# Fitting a nanobody to a Sulfolobales nucleotidyl transferase domain

The surface this nanobody covered ran from one face of a helix, across a loop and onto the neighboring strands, mixing hydrophobic side chains with acidic ones. It belonged to a polymerase nucleotidyl transferase domain-containing protein from Sulfolobales. All the structures and effects described here were predicted by computer and judged at the binding interface, with nothing measured.

Target sequence: MVKSKSAIESQKRMEELVRDTVYRLNERFPLREVYVFGSRARGDYKDTSDIDLIFVVDGMKDVGIIERMEAISPFIRGDVDFVVISPEEKEGHKLMKGARKVWGRGEGFLGLPVDRSD

Starting nanobody: EVQLVESGGGLVQPGGSLRLSCAASGRTSRIFAYGWFRQAPGKGRELVASIYGKLSFTYYPDSVEGRFTISRDNAKRMVYLQMNSLRAEDTAVYYCAARRPGSPRDDYQYWGQGTQVTVSS

This is the structural model for those sequences.
């Protein structure tokens, strides 16, 4: 599938946003992995679409979902919608279906999908 | 800029139900959470429901738990408050509010004009 020029430029802008977000979070939290889900994982995003991220963070097992989001929200800039999970919650998590890894501790930034995922 | 407009208030008998609506416009992608607040005469403003993120995680204080439900329709940019089993003490002006990421939990930046709910025989 061929994306329009503006859609490719939109994804590049989102890559910059994700890199900056990961940098800020990794300085403060034991961040393990970051995944994209939603339209930007599927490749059917619009230029105006926000980016949907899953942050996998150590030590969140006993922290409620809203508390996790409150802790992370000060470090979010731009059009990012997110959820925070602990590593123990990955297997079987509903959002992991179709999600694509974009960063990993020890792996670095892996990039956002630019082609349609099948 | 985000603009919020409430509707759906009115007069209802005790035990009745009412659904409030909040139309959001402007740059709603910057909203971390929506909340419904109420203010009864001579009382402070209190949170009665909040909804967080795209997956719509919710919070309710004990005073309305099990009776009120907040929900959203992202395509229509609408936030709703379904109020069931209404009591006289639920009489208040109800406000829709919205909060940016990184703000303190009690610091909502965008507010509607309010809609009156009156629970009376």

Residues were numbered sequentially along each chain, without an antibody numbering scheme. Every replacement was made in the nanobody, and each design was built on and compared with the baseline, the best design up to that point.

Design 1. The model said that changing phenylalanine 32 to isoleucine, glycine 53 to serine and glycine 102 to histidine weakened the interface. In CDR1, Phe32 had rested against the target's Met69, Glu70, Ser73 and Phe82. Gly53 in CDR2 had grazed the target's Met69 and Asp81, and the backbone of Gly102 in CDR3 had hydrogen-bonded to its Ser73. The variant could not be placed reliably, and no single replacement could be blamed.

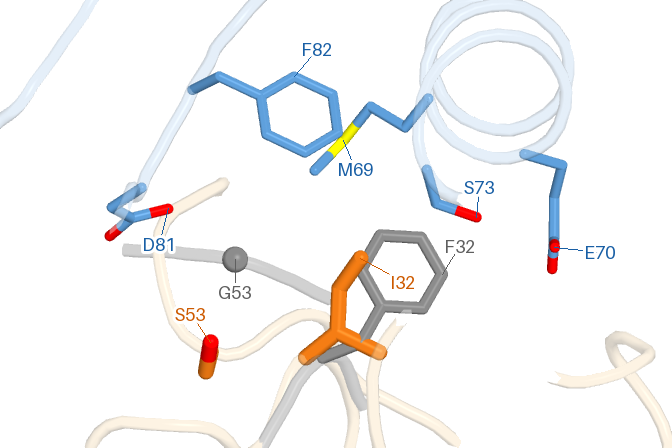
Phenylalanine 32 to isoleucine and glycine 53 to serine are laid onto the earlier pose near Met69, Glu70 and Asp81, with old side chains gray, new ones orange and target residues blue. These views use one predicted model apiece and draw its polar contacts as dashes; the text counts only contacts that most of the models share.

Design 2. Grafting alanine 33 to valine, leucine 55 to alanine and arginine 105 to proline onto the baseline loosened its predicted grip. Ala33 had made no lasting contact, but Leu55 had covered the target's Val83 and Leu95, and Arg105 had formed a salt bridge with its Glu70. Neither new side chain at 55 or 105 had the same reach, although an uncertain pose left the cause open.

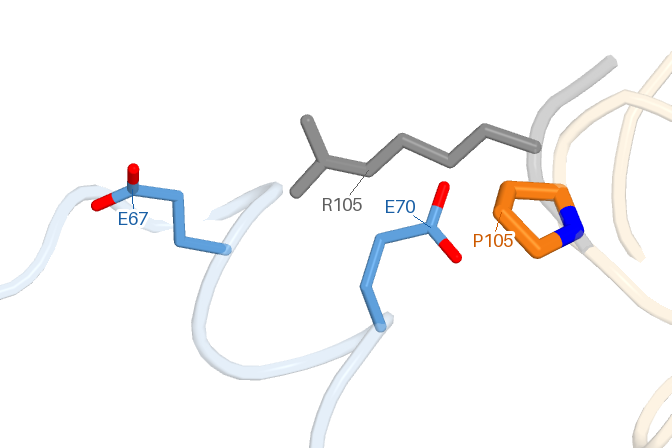
Arginine 105 to proline is overlaid on the earlier pose beside the target's Glu67 and Glu70.

Design 3. The variant with arginine 30 to serine, proline 101 to asparagine and arginine 105 to proline showed greatly improved binding in the model. Pro101 had only brushed the target, whereas Asn101 lay against its Ile76 and hydrogen-bonded to the backbone of its Gly78 and Val80. Next door, Gly102 now paired backbone to backbone with the target's Ser73 and Ile76. Ser30, like the arginine before it, touched only lightly, and Pro105 gave up the salt bridge to the target's Glu70. The new hydrogen bonds were a plausible source of the gain, but the three replacements arrived together, and all were carried into the new baseline.

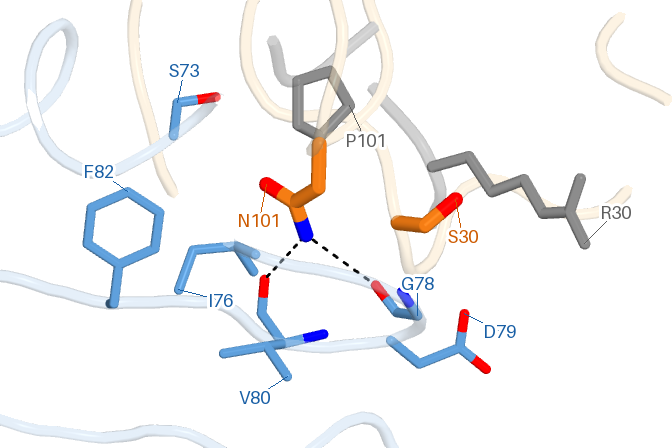
Proline 101 to asparagine and arginine 30 to serine are shown with the target's Ile76, Gly78, Asp79 and Val80.

Design 4. Changing phenylalanine 32 to glycine was predicted to be highly unfavorable for binding. It removed the ring that had spanned the target's helix at Met69, Glu70 and Ser73 and reached its strand at Phe82. No dependable pose remained, which suggested that the ring had anchored the nanobody between those two elements.

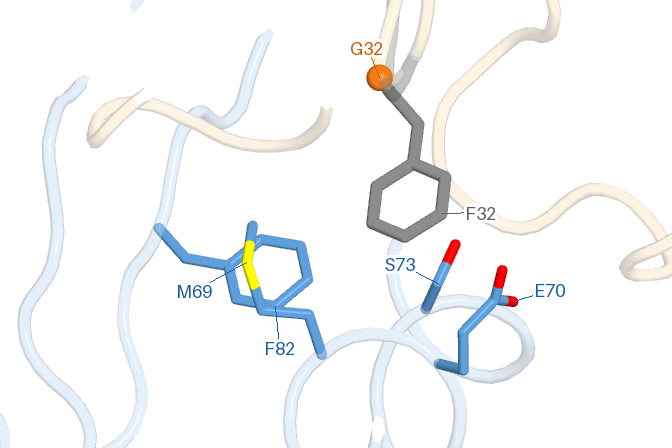
Phenylalanine 32 to glycine is laid onto the earlier pose among the target's Met69, Glu70, Ser73 and Phe82.

Design 5. With asparagine 101 changed to leucine, affinity was expected to fall sharply. Leucine is close to asparagine in size but has no amide with which to bond to the backbone of the target's Gly78 and Val80. The model could not settle on a placement, so a hydrophobic side chain alone was apparently insufficient here.

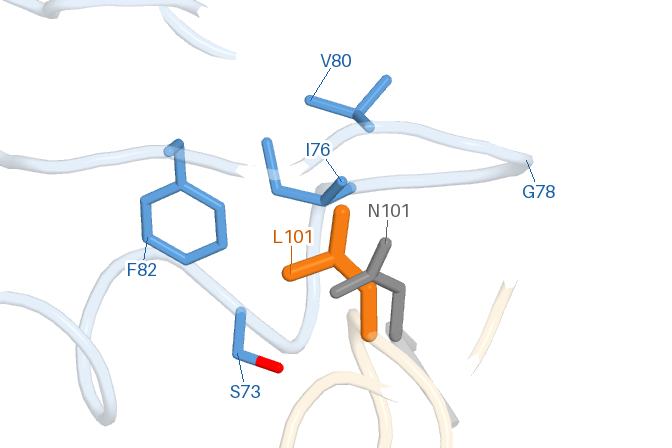
Asparagine 101 to leucine is superimposed on the earlier pose near the target's Ile76, Gly78 and Val80.

Design 6. According to the model, changing glycine 102 to leucine badly weakened the interface. Gly102 had brought its backbone close enough to bond with that of the target's Ser73 and Ile76. The variant's position was unresolved, but a bulky side chain may have blocked that approach, as the histidine in design 1 might also have done.

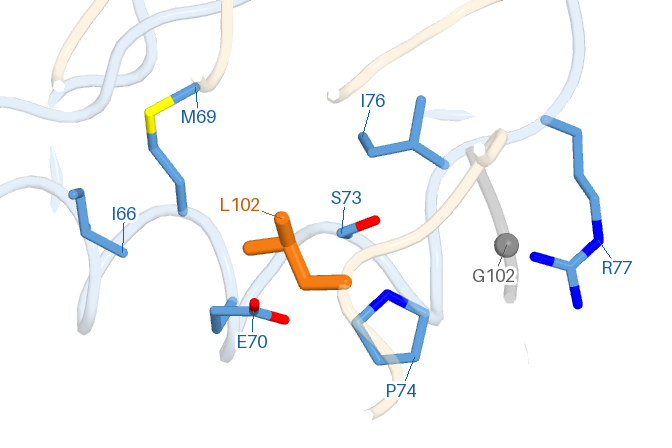
Glycine 102 to leucine is laid onto the earlier pose beside the target's Ser73, Pro74 and Ile76.

Design 7. Adding lysine 54 to asparagine, phenylalanine 57 to valine and serine 103 to isoleucine loosened the modelled grip. Lys54 had formed salt bridges with the target's Asp50 and Asp52, while neutral Asn54 managed only a hydrogen bond to Asp52 and packing against Asp81. Val57 still met the target's Ile65 and Ile66 but fell short of Met69, and Ile103 found no stable partner. Leu55 gained contact with the target's Phe37, but the bonds from Asn101 to its Gly78 and from Gly102 to its Ile76 disappeared. Any of these losses could have contributed.

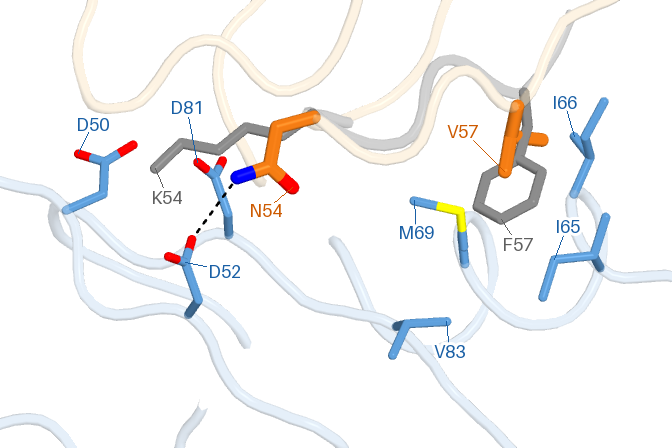
Lysine 54 to asparagine and phenylalanine 57 to valine appear with the target's Asp50, Asp52, Ile65, Ile66 and Met69.

Design 8. The glycine 53 to leucine variant showed much poorer predicted binding. Gly53 had only skimmed the target's Met69 and Asp81, yet with leucine the model found no convincing arrangement. Perhaps there was no room for a side chain, or CDR2 needed a backbone shape that glycine adopts easily.

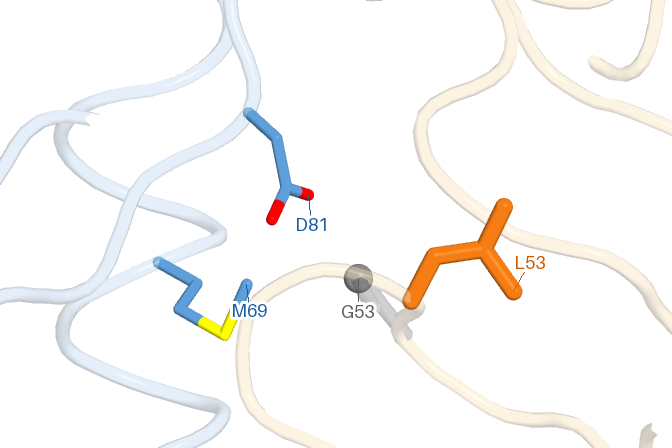
Glycine 53 to leucine is overlaid on the earlier pose by the target's Met69 and Asp81.

Design 9. Changing serine 30 to leucine was computed to be roughly neutral for binding. Serine had lightly touched the target's Gly78 and Asp79. Leucine settled against Gly78, while Leu55 slipped away from the target's Val83. The extra bulk brought no net benefit, and the baseline kept its serine.

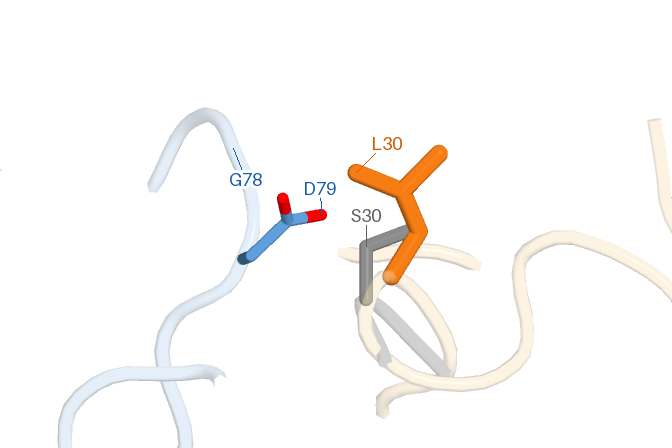
Serine 30 to leucine is shown next to the target's Gly78 and Asp79.

Design 10. After phenylalanine 57 to tyrosine, asparagine 101 to alanine and proline 105 to arginine, predicted affinity dropped steeply. Tyr57 kept the old ring's contacts and added the target's Val83, and Arg105 leaned on its Glu70 without restoring the salt bridge. Ala101 still touched the target's Ile76 but could not hydrogen-bond through its side chain. Lys54 also lost its bridge to the target's Asp50, and Ser29 and Phe32 lost some packing. The missing amide was a likely contributor, given design 5, though it was not isolated here.

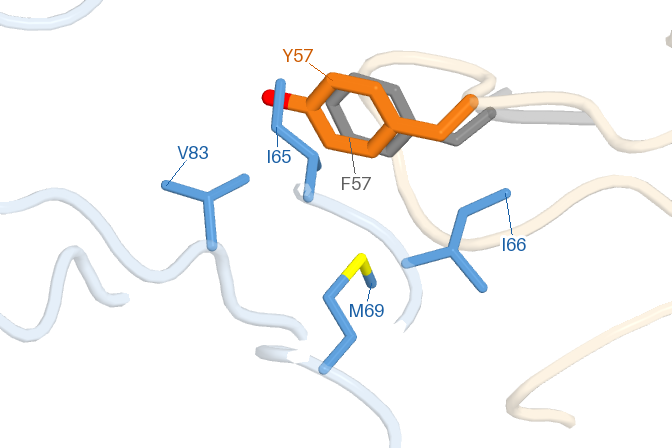
Phenylalanine 57 to tyrosine is shown against the target's Ile65, Ile66, Met69 and Val83.

Design 11. The model indicated that phenylalanine 32 to leucine, asparagine 101 to glycine and serine 103 to threonine together severely weakened the interface. Ser103 had hardly met the target's Pro74, but the other replacements removed both the aromatic ring on the helix and the amide at the loop. With no trustworthy pose, whether leucine alone could stand in for Phe32 stayed unknown.

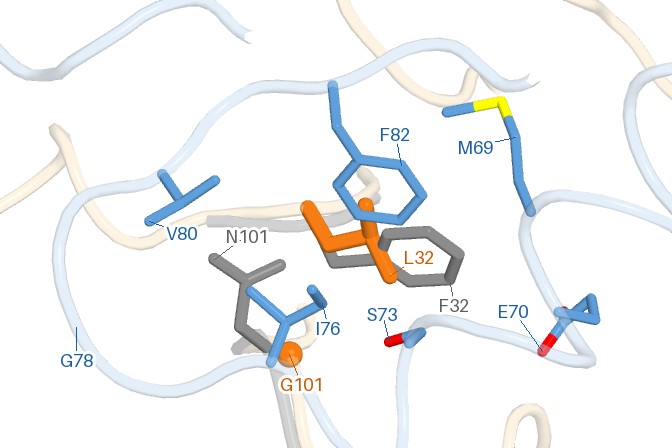
Phenylalanine 32 to leucine and asparagine 101 to glycine are laid onto the earlier pose near the target's Met69, Ile76, Val80 and Phe82.

Design 12. Putting tyrosine 52 to proline into the baseline greatly loosened its predicted hold. Tyr52 in CDR2 had done two jobs, lying against the target's Ile66 and Met69 and hydrogen-bonding to its Glu70. Proline offers neither the broad ring nor the hydroxyl and may also have distorted the backbone. The binding geometry became uncertain.

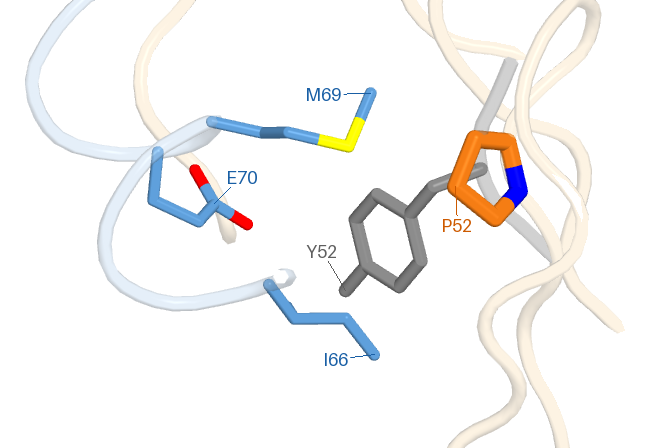
Tyrosine 52 to proline is superimposed on the earlier pose beside the target's Ile66, Met69 and Glu70.

Design 13. The tyrosine 52 to tryptophan variant showed strongly reduced binding in the prediction. Tryptophan is aromatic and can donate a hydrogen bond, but it is larger and holds its donor in a different place. It too could not be positioned with confidence, suggesting that the site by the target's Ile66, Met69 and Glu70 suited tyrosine's particular shape.

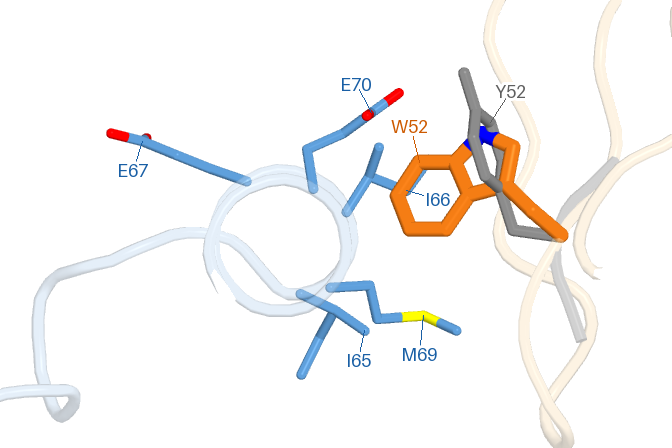
Tyrosine 52 to tryptophan is overlaid on the earlier pose near the target's Ile66, Met69 and Glu70.

Design 14. Changing asparagine 101 to threonine was modelled as very unfavorable for binding, and it left no credible pose. Threonine is polar, but its short, branched side chain probably could not reach the backbone of the target's Gly78 and Val80 as the amide had. Like leucine, alanine and glycine, it lacked asparagine's combination of length and hydrogen bonding.

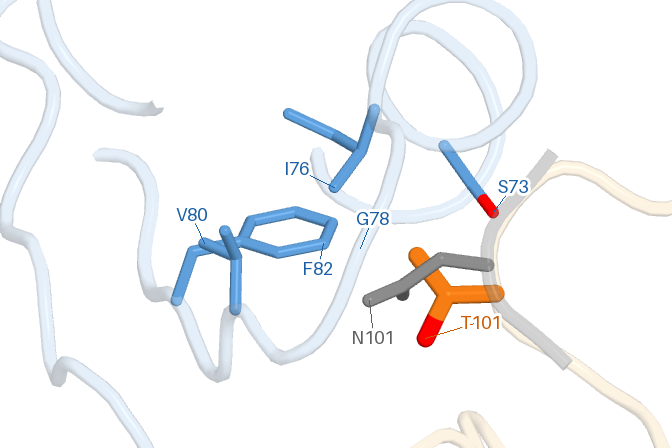
Threonine replaces asparagine 101 in a close-up with the target's Ile76, Gly78 and Val80.

Design 15. With threonine 58 changed to proline, affinity was expected to increase. Both residues made only glancing contact with the target's Ile66, and the one new contact lay elsewhere, between Ser30 and the target's Gly78. The contacts did not really explain the gain, though proline may have stiffened the end of CDR2. This design became the baseline.

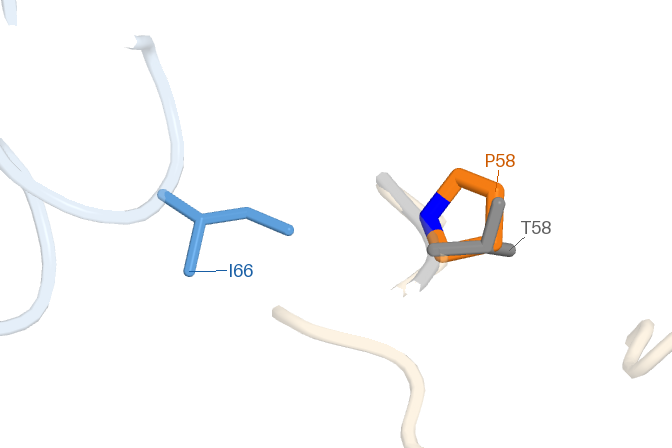
Threonine 58 to proline is shown near the target's Ile66.

Design 16. The model said that changing serine 56 to glycine left the interface about as strong as before. Neither residue engaged the target consistently. Lys54 gained packing against the target's Asp50 while Ser30 lost it against Gly78, and the replacement was not kept.

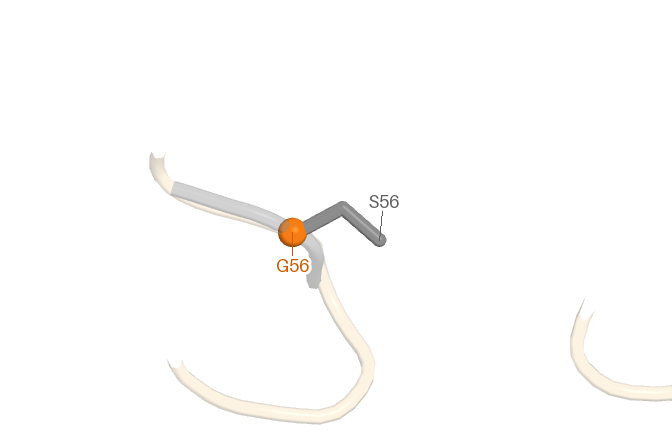
Serine 56 to glycine is shown with no target residue close enough to draw.

The best overall was design 15, which carried arginine 30 to serine, threonine 58 to proline, proline 101 to asparagine and arginine 105 to proline. It was predicted to bind far better than the starting nanobody, although confidence in its interface was only moderate.

Final nanobody: EVQLVESGGGLVQPGGSLRLSCAASGRTSSIFAYGWFRQAPGKGRELVASIYGKLSFPYYPDSVEGRFTISRDNAKRMVYLQMNSLRAEDTAVYYCAARRNGSPPDDYQYWGQGTQVTVSS

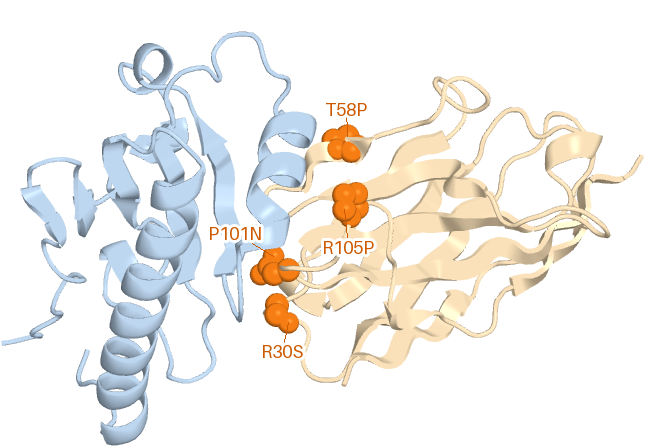
The whole final complex is shown with the target pale blue, the nanobody pale orange and the side chains that differ from the start as orange spheres.

For this target, the predictions favored aromatic rings on the helix, with phenylalanine at binder position 32 and tyrosine at 52. They also favored asparagine at 101 to bond to the backbone of the target's Gly78 and Val80, and glycines at 53 and 102, where room or flexibility seemed to matter. Proline helped at 58, while 30 and 56 tolerated the single replacements tried.

The best model also used Leu55 and Phe57 to cover hydrophobic target residues, and Lys54 and Arg99 to pair with the target's Asp50/Asp52 and Glu70 respectively. None of these four was tested alone. The binder's Asp106 sat near the like-charged Glu70 of the target, an untested possible weakness. The replacements to avoid, on these predictions, were those that removed the ring at 32, swapped the tyrosine at 52, gave up the amide at 101 or added bulk at 53 or 102.